Q: The target is bacterial small ribosomal subunit protein uS8: MDPIADMFSAIKNALMQKKDYVIVPSSKLKEAILEILKKEGFIKDWERLEEERKGTQYMLKIHLKYLDPKKEVSPLTEIKKISKPGRRVYVPKHRIPYVRRGLGIAILSTDAGVVTDHEARKLGKGGEVIAFVW

The starting design is a minibinder: MSLEEIFKMNGENAKEVIEEIVKTLKSPEGIEELKEAIKKFRKKAKRKNKEAKQLFEKLEKVLSYLEKKGKIEKDVVRVLIRLAQKAQELNQ

Predicted starting complex, target first:
């Protein structure tokens, strides 16, 4: 139904349980989002798990990030899916939102690819607002 | 120190505020200055506002751990800003 929202829920649930990683089914869009999350410091890393793949489906391993040894503090507080099946959300270049007064990011799908709100402003491109992250 | 800049942060200046704090926290002097500022705000927190006090204490712990780790990046600074802003909101 909404595979991106399902991935976000899996990440949030794994963080609440203080897990080191979570595994989700692959997609190119998920990989693009995870790369942004990694570069922005919200997750530690991600990788493809291509062992014993049957057909086209492989898994993604998402390495979660904590700032303390007891896993009580994560740089990731929330991921909120904005554009949903049945209700897509698009913004023009001059209406790209700020998230948490600039502390967070928005992830957008543009004709230049999947980018952050900062990058979208630099490119002068609007797009579909996939998520807010803070 | 930088706490006032954190409280005044907005979407347009957030990148500059984050970068300035990263620079400040690269030195032991900057880290100590921030710790002292956090302690002052914790002492001003009203005694019945336990959440604000707990957030300031959490902020002190995270800063102490990261000082020992010796590496401050923007993900750390985001957490510090998030905790400080939340503590200020609760303390009002």
């Amino acid at each position: 139904m909404d595979p991106i929202a399902d991935m976000f829920s899996a990440i949030k649930n794994a963080l609440m349980q203080k897990k080191d990683y979570v595994i989700v089914p692959s997609s190119k869009l998920k990989e693009a989002i995870l790369e942004i999350l990694k570069k922005e410091g919200f997750i530690k890393d991600w990788e493809r798990l291509e062992e014993e793949r049957k057909g086209t489906q492989y898994m993604l391993k998402i390495h979660l990030k904590y700032l303390d040894p007891k896993k009580e503090v994560s740089p990731l507080t929330e991921i909120k899916k904005i554009s949903k099946p049945g209700r897509r959300v698009y913004v023009p270049k001059h209406r790209i939102p700020y998230v948490r007064r600039g502390l967070g990011i928005a992830i957008l799908s543009t004709d230049a690819g999947v980018v952050t709100d900062h990058e979208a402003r630099k490119l002068g491109k609007g797009g579909e607002v996939i998520a807010f992250v803070w | 120190m930088s706490l006032e800049e954190i409280f005044k942060m907005n979407g347009e200046n957030a990148k500059e505020v984050i970068e300035e704090i990263v620079k400040t926290l690269k030195s032991p002097e900057g880290i100590e200055e921030l710790k002292e500022a956090i302690k002052k705000f914790r002492k001003k927190a009203k005694r019945k506002n336990k959440e604000a006090k707990q957030l300031f204490e959490k902020l002190e712990k995270v800063l102490s751990y990261l000082e020992k780790k010796g590496k401050i990046e923007k993900d750390v600074v985001r957490v510090l800003i998030r905790l400080a802003q939340k503590a200020q909101e609760l303390n009002q």

A: All structures and outcomes discussed here are computed, not measured.

Q: The first trial is Lys74Tyr + Val76Ser + Arg78Tyr, in binder helix 5. Lys74 and Arg78 form salt bridges with target Glu40, and Val76 rests on target Leu67. Arg78 also packs against target Phe42 and Leu103 and hydrogen-bonds to the backbone of Glu40 and Leu103. Does this push affinity up or down?

A: Far down, by prediction. No reliable bound structure emerges. Losing both positive charges near Glu40 may contribute, but the mutations cannot be separated.

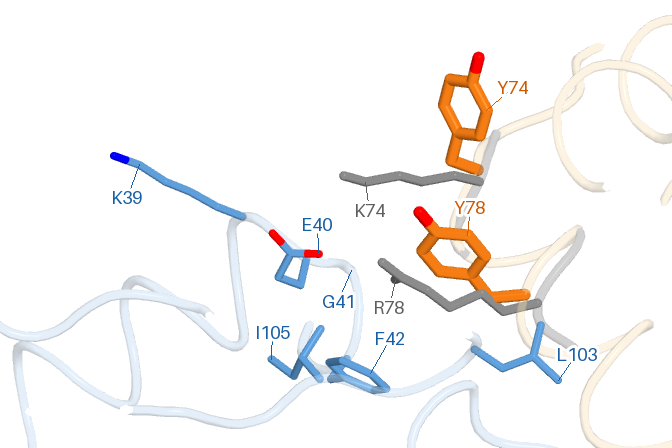
Arg78Tyr and Lys74Tyr near target Glu40, Phe42 and Leu103, with old side chains gray, new ones orange and target residues blue. These views use one predicted model apiece and draw its polar contacts as dashes; the discussion ignores those that don't recur across predictions.

Q: Binder Ala14, in helix 2, sits against target Gly102, and Val79, in helix 5, against target Leu67 and Pro75. Rate Ala14Asn + Val79Met as positive, negative or null.

A: Negative, most likely. The modelled placement becomes uncertain. Both replacements are larger, so either might crowd a close fit.

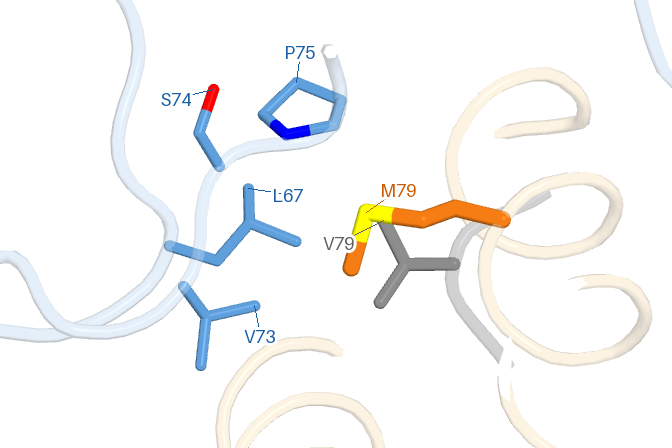
Val79Met beside target Leu67, Val73 and Pro75.

Q: True or false: Arg78Leu alone, replacing the binder arginine that reaches target Glu40, Phe42 and Leu103, would favor binding.

A: False; predicted binding falls sharply, with no dependable pose. Leucine is hydrophobic enough for Phe42 and Leu103, but presumably cannot replace arginine's reach, charge and hydrogen bonds.

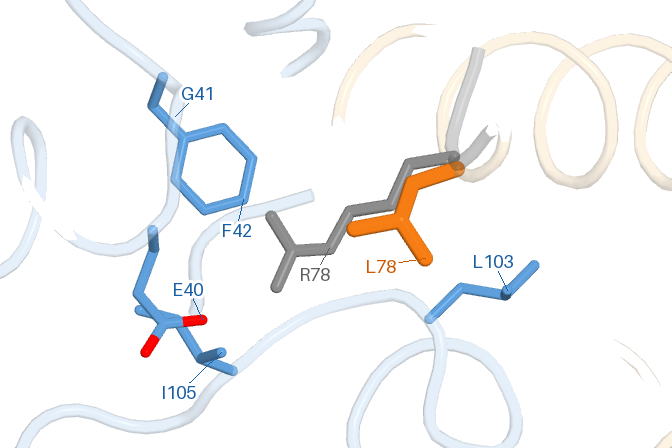
Arg78Leu near target Glu40, Phe42 and Leu103.

Q: Binder loop residue Glu12 lies on target Tyr98, and Val62, in helix 4, grazes target Val73. Asp75, in helix 5, touches target Gly41 and pairs with target Lys65. Should I prioritize Glu12His + Val62Asn + Asp75Glu?

A: No; expected binding falls. Without a trustworthy model of the complex, contacts cannot show which mutation is responsible.

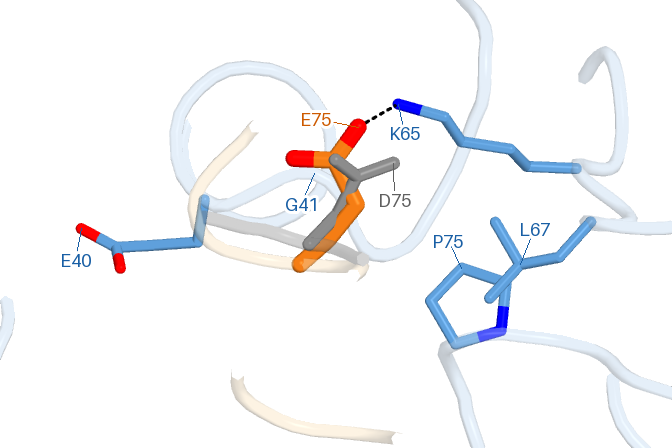
Asp75Glu near target Gly41, Lys65 and Leu67.

Q: Binder loop residue Met9 packs against target Leu103 and makes a backbone hydrogen bond with target Arg101. Is Met9Gln likely to strengthen binding?

A: No, the prediction is weaker binding and an unsettled pose. Glutamine has similar length, but its polar tip probably suits Leu103 less well.

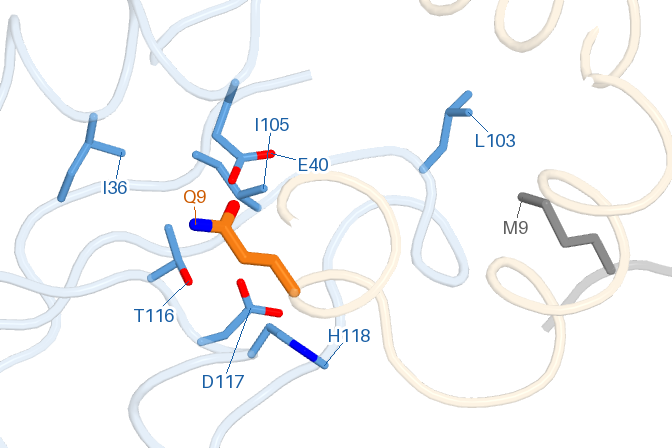
Met9Gln near target Leu103, Ile105 and His118.

Q: Binder Glu12 contacts target Tyr98, while Leu66, in helix 4, only brushes target Leu67. Which way does Glu12Thr + Leu66Phe move affinity?

A: Neither direction, the predictions suggest. Thr12 keeps the Tyr98 contact, Phe66 packs against Leu67, and binder Glu89 gains a salt bridge with target Arg101. Extra contacts bring no evident benefit, and the starting design stays.

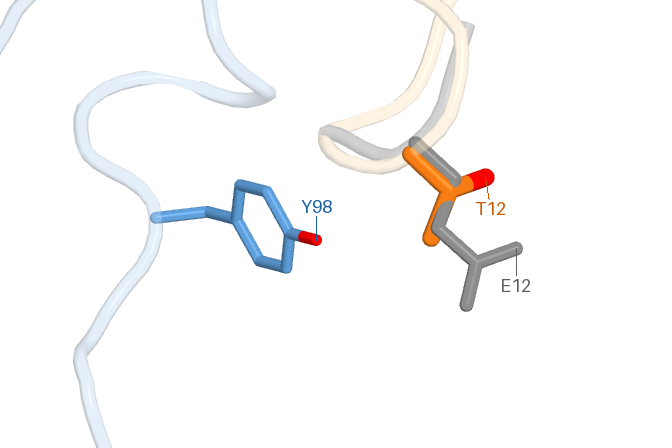
Glu12Thr beside target Tyr98.

Q: Binder Phe7, in helix 1, and Met9 make backbone hydrogen bonds with target Arg101. Met9 also meets target Leu103, and Glu12 target Tyr98. How would you rate Phe7Val + Met9Val + Glu12Met?

A: Negative, by prediction, with no clear docking position. Valine may be too short to reach Leu103, though any of these mutations could be responsible.

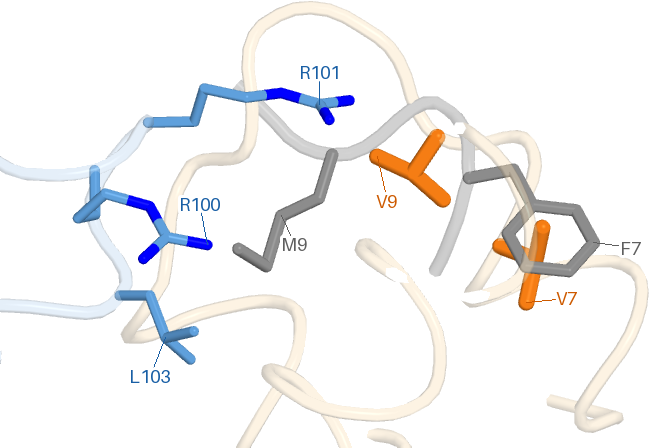
Met9Val and Phe7Val near target Arg100, Arg101 and Leu103.

Q: In binder helix 5, Asp75 touches target Gly41 and forms a salt bridge with target Lys65, while Gln85 skims target Arg101 and Leu103. True or false: Asp75Tyr + Gln85Leu would favor binding.

A: True, as modelled, and this becomes the best design so far. Tyr75 spreads across target Gly41, Lys65, Leu67 and Pro75, and Leu85 packs against Arg101. Binder Lys61 gains salt bridges with target Asp68 and Glu72, while Arg78 loses its bridge to target Glu40. Broader nonpolar packing plausibly outweighs the losses, though neither mutation is isolated.

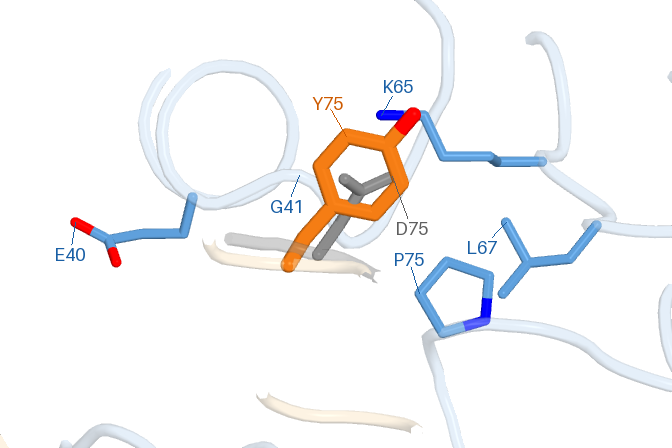
Asp75Tyr among target Gly41, Lys65, Leu67 and Pro75.

Q: Binder Val62 lightly touches target Leu67 and Val73. Arg78 still packs on target Phe42 and Leu103 and hydrogen-bonds to the target backbone. Should I prioritize Val62Ile + Arg78Leu?

A: No; predicted binding drops steeply, and no convincing pose remains. This echoes Arg78Leu alone, suggesting that arginine matters even without its salt bridge.

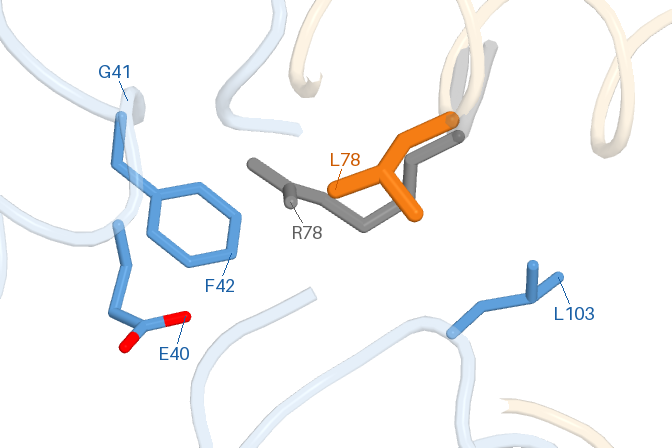
Arg78Leu beside target Glu40, Gly41, Phe42 and Leu103.

Q: Is Glu12Met alone, in the binder loop against target Tyr98, likely to strengthen binding?

A: No, it is predicted to weaken it. Met12 finds no stable contact, and binder Phe7, Gly11 and Leu85 lose their interactions with target Arg101. The loop may shift. Charge alone seems an unlikely explanation, since threonine was tolerated alongside Leu66Phe.

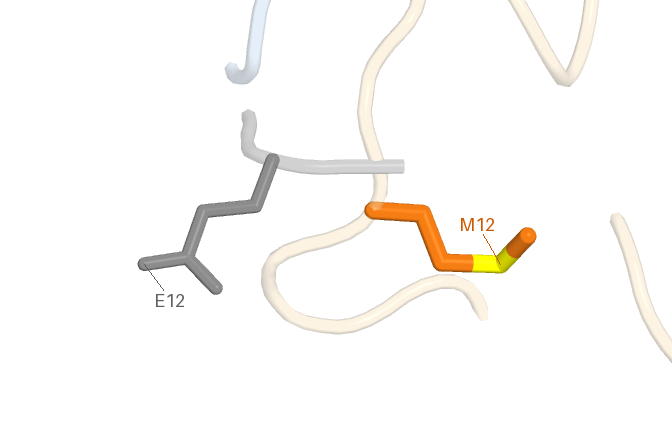
Glu12Met, with no target residue near enough to be drawn.

Q: Binder Arg78 donates hydrogen bonds to the backbone of target Glu40 and Leu103. Does Arg78Gln push affinity up or down?

A: Far down, in the prediction, leaving no credible pose. Glutamine can donate hydrogen bonds too, but is shorter and neutral, so polarity alone appears insufficient.

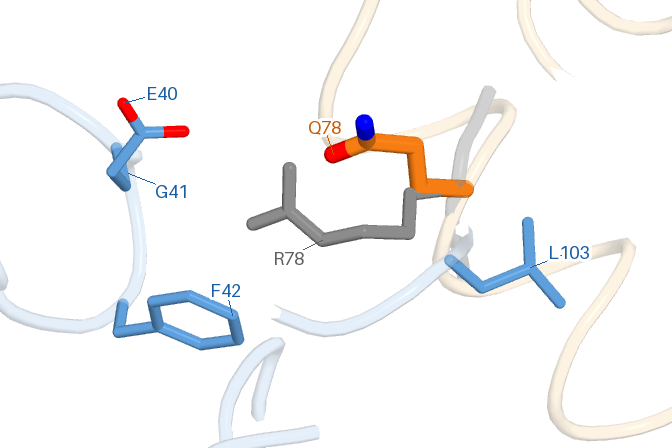
Arg78Gln near target Glu40, Phe42 and Leu103.

Q: Binder Ile81, in helix 5, packs against target Leu103. Rate Ile81Tyr.

A: Negative, the modelling suggests. Tyr81 still meets Leu103, and binder Ala14 joins it, but Met9 loses that contact, while Phe7 and Gly11 lose their hydrogen bonds to target Arg101. The bulky ring may displace the binder's loop.

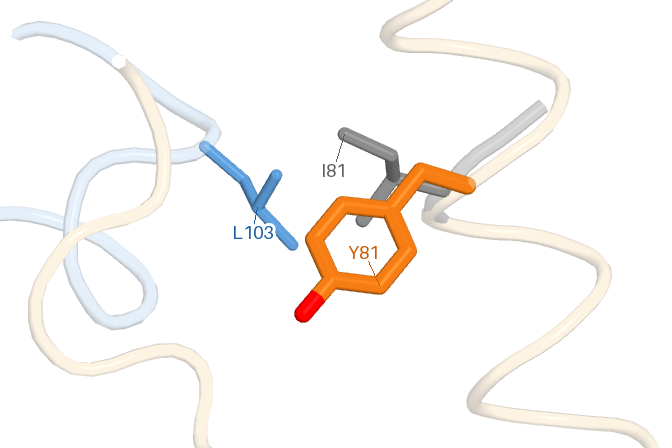
Ile81Tyr against target Leu103.

Q: Binder Arg78 lies on target Phe42 and Leu103. Arg82, a helical turn along, hydrogen-bonds to target Thr77 and the backbone of target Ser74 and Pro75. True or false: Arg78Gln + Arg82Tyr would favor binding.

A: False; it is expected to disfavor binding greatly, and the pose is unresolved. Arg78Gln did similar harm alone, so this says little about Tyr82.

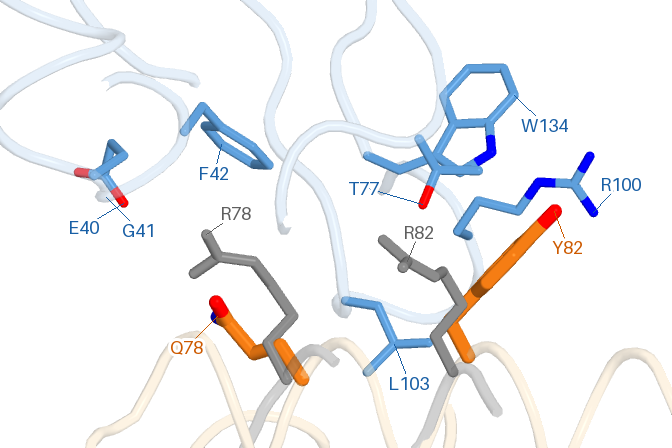
Arg82Tyr and Arg78Gln near target Phe42, Thr77, Leu103 and Trp134.

Q: Binder Val79 sits against target Leu67 and Pro75. Should I prioritize Val79Thr?

A: Yes; predicted binding rises, and the mutation is carried forward. Thr79 keeps the Leu67 contact but loses Pro75. Threonine preserves valine's compact, branched shape while adding a hydroxyl, but the contacts do not explain the gain.

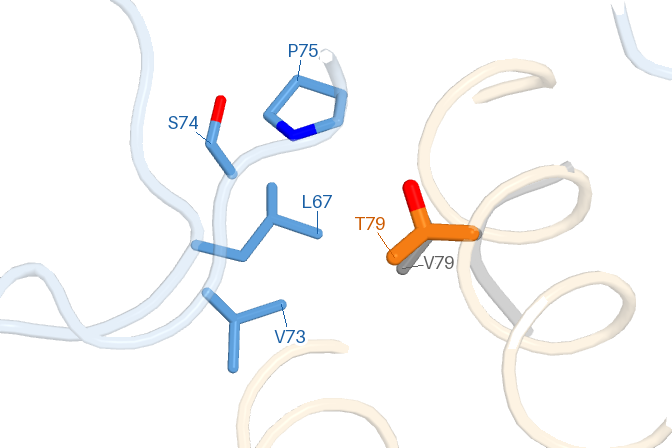
Val79Thr beside target Leu67, Ser74 and Pro75.

Q: Binder Lys61, in helix 4, packs on target Asp68 and Val73 and forms salt bridges with target Asp68 and Glu72. Binder Glu16, in helix 2, and Ile72, in a loop, make no lasting target contact. Is Glu16Gln + Lys61Ile + Ile72Val likely to strengthen binding?

A: Yes, by prediction, so all three join the best design so far. Ile61 packs against target Asp68, Glu72 and Val73, while binder Gln16 and Val72 remain out of contact. Snug packing may be worth more here than salt bridges, although the other mutations could contribute indirectly.

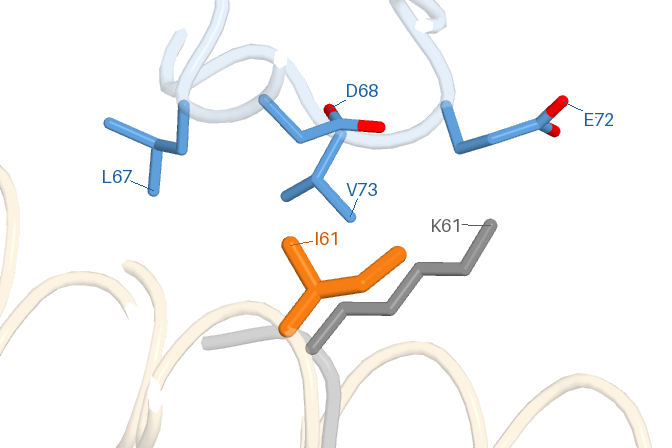
Lys61Ile near target Asp68, Glu72 and Val73.

Q: Binder Ile6, in helix 1, grazes target Arg101, and loop residue Gly11 skims target Tyr98, Arg101 and Gly102. Arg78 reaches target Glu40, Phe42 and Leu103. Does Ile6Leu + Gly11Ser + Arg78Asn move affinity up or down?

A: Down by a large predicted margin. Asn78 retains only packing on Leu103, Leu6 and Ser11 hold no target contact, and binder Phe7 and Met9 let go of Arg101. The short asparagine is the likeliest cause, given the other replacements at 78, but it is not isolated.

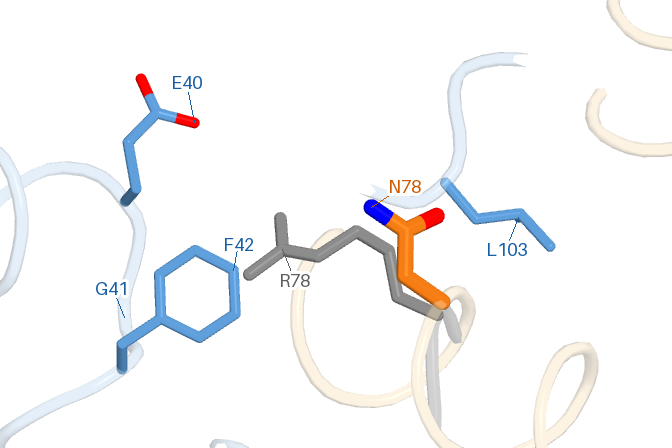
Arg78Asn near target Glu40, Phe42 and Leu103.

Q: Binder Phe7 has a backbone hydrogen bond with target Arg101, Glu12 rests on target Tyr98, and Arg82 hydrogen-bonds to target Ser74 and Thr77. Rate Phe7Trp + Glu12Val + Arg82Leu.

A: Negative, as computed. Leu82 finds target Trp134, but Trp7 and Val12 make no steady contact, and binder Met9 comes away from target Arg101 and Leu103. Disturbing the loop region may cost more than the new packing returns.

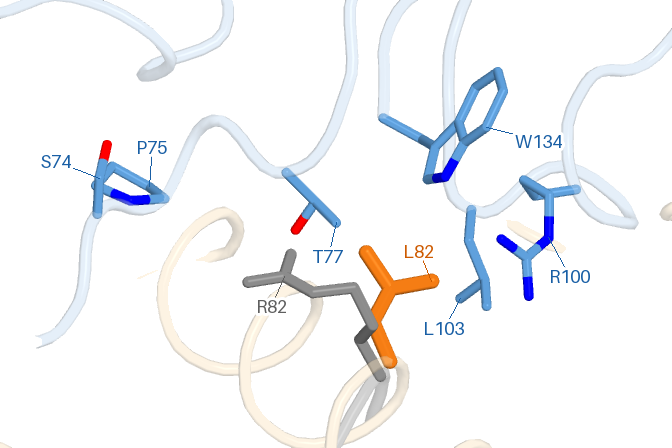
Arg82Leu near target Ser74, Thr77 and Trp134.

Q: True or false: Arg82Gly alone, removing the binder side chain that hydrogen-bonds to target Ser74 and Thr77, would favor binding.

A: True, according to the prediction, and it is kept. Gly82 only brushes target Arg100 and Leu103. Binder Val76 now packs on target Leu67, Thr79 regains target Pro75, and Glu89 pairs with target Arg100, though Glu12 leaves target Tyr98 and Tyr75 leaves Leu67. Glycine usually destabilizes helices, but removing a bulky positive group near Arg100 may let this one settle better.

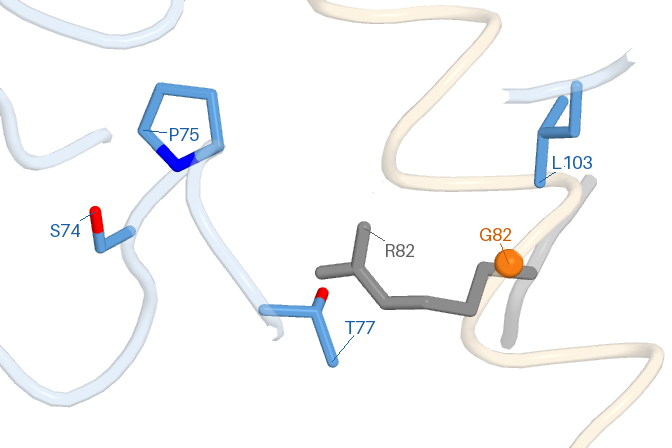
Arg82Gly near target Ser74, Pro75, Thr77 and Leu103.

Q: Binder Ile81 still rests against target Leu103. Should I prioritize Ile81Lys?

A: No; expected binding falls a long way. Lys81 touches Leu103, and binder Lys74 regains a salt bridge with target Glu40. However, as with tyrosine, Met9 loses Leu103 while Phe7 and Gly11 lose target Arg101. A longer side chain probably disrupts this junction, and a charge beside leucine may add to the cost.

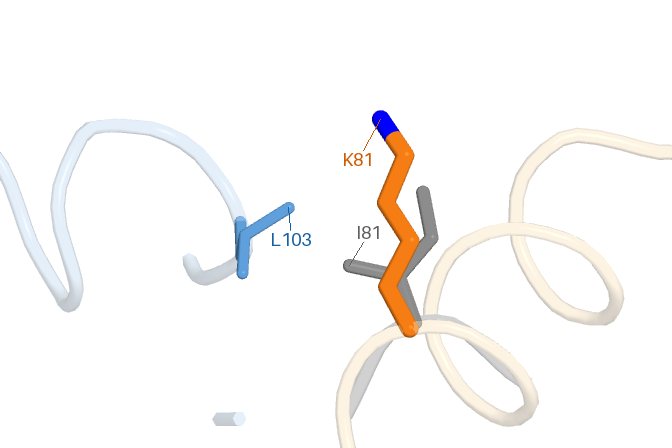
Ile81Lys against target Leu103.

Q: Which design is best overall?

A: The one combining Glu16Gln + Lys61Ile + Ile72Val + Asp75Tyr + Val79Thr + Arg82Gly + Gln85Leu. It is predicted to bind far better than the start, with a confidently modelled interface.

Its sequence is: MSLEEIFKMNGENAKQVIEEIVKTLKSPEGIEELKEAIKKFRKKAKRKNKEAKQLFEKLEIVLSYLEKKGKVEKYVVRTLIGLALKAQELNQ

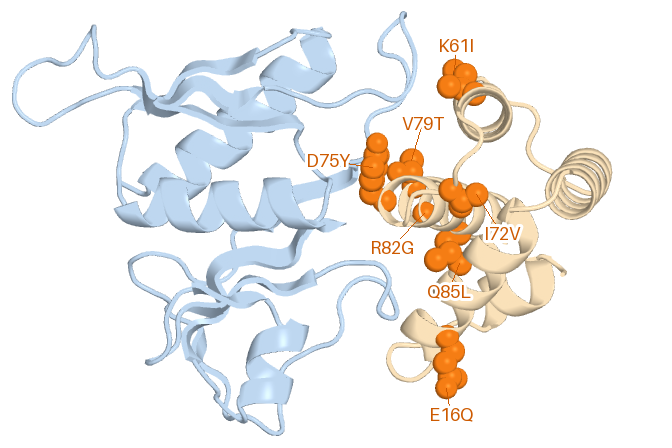
The whole final complex, with the target pale blue, the binder pale orange and side chains that differ from the start as orange spheres.

Q: What does this target want from a binder?

A: Above all, the predictions favor arginine at binder position 78, lying on target Phe42 and Leu103 and hydrogen-bonding to the backbone of target Glu40. Every design replacing it fares far worse. They also favor nonpolar side chains around Leu103, namely binder Met9 and the compact Ile81, with Phe7 and Gly11 placed for backbone hydrogen bonds to target Arg101.

Along binder helix 5, they favor small, branched threonine at 79 against target Leu67 and Pro75, and glycine over arginine at 82. Binder Tyr75 over target Gly41 and Lys65, Leu85 against target Arg101, and Ile61 against target Val73 suggest that packing can replace polar contacts, although each arrives with other mutations.

The predictions disfavor glutamine at binder position 9, methionine at 12, and bulky tyrosine or charged lysine at 81. Extra salt bridges appear to be poor compensation for loosening the binder's hold on target Arg101 and Leu103.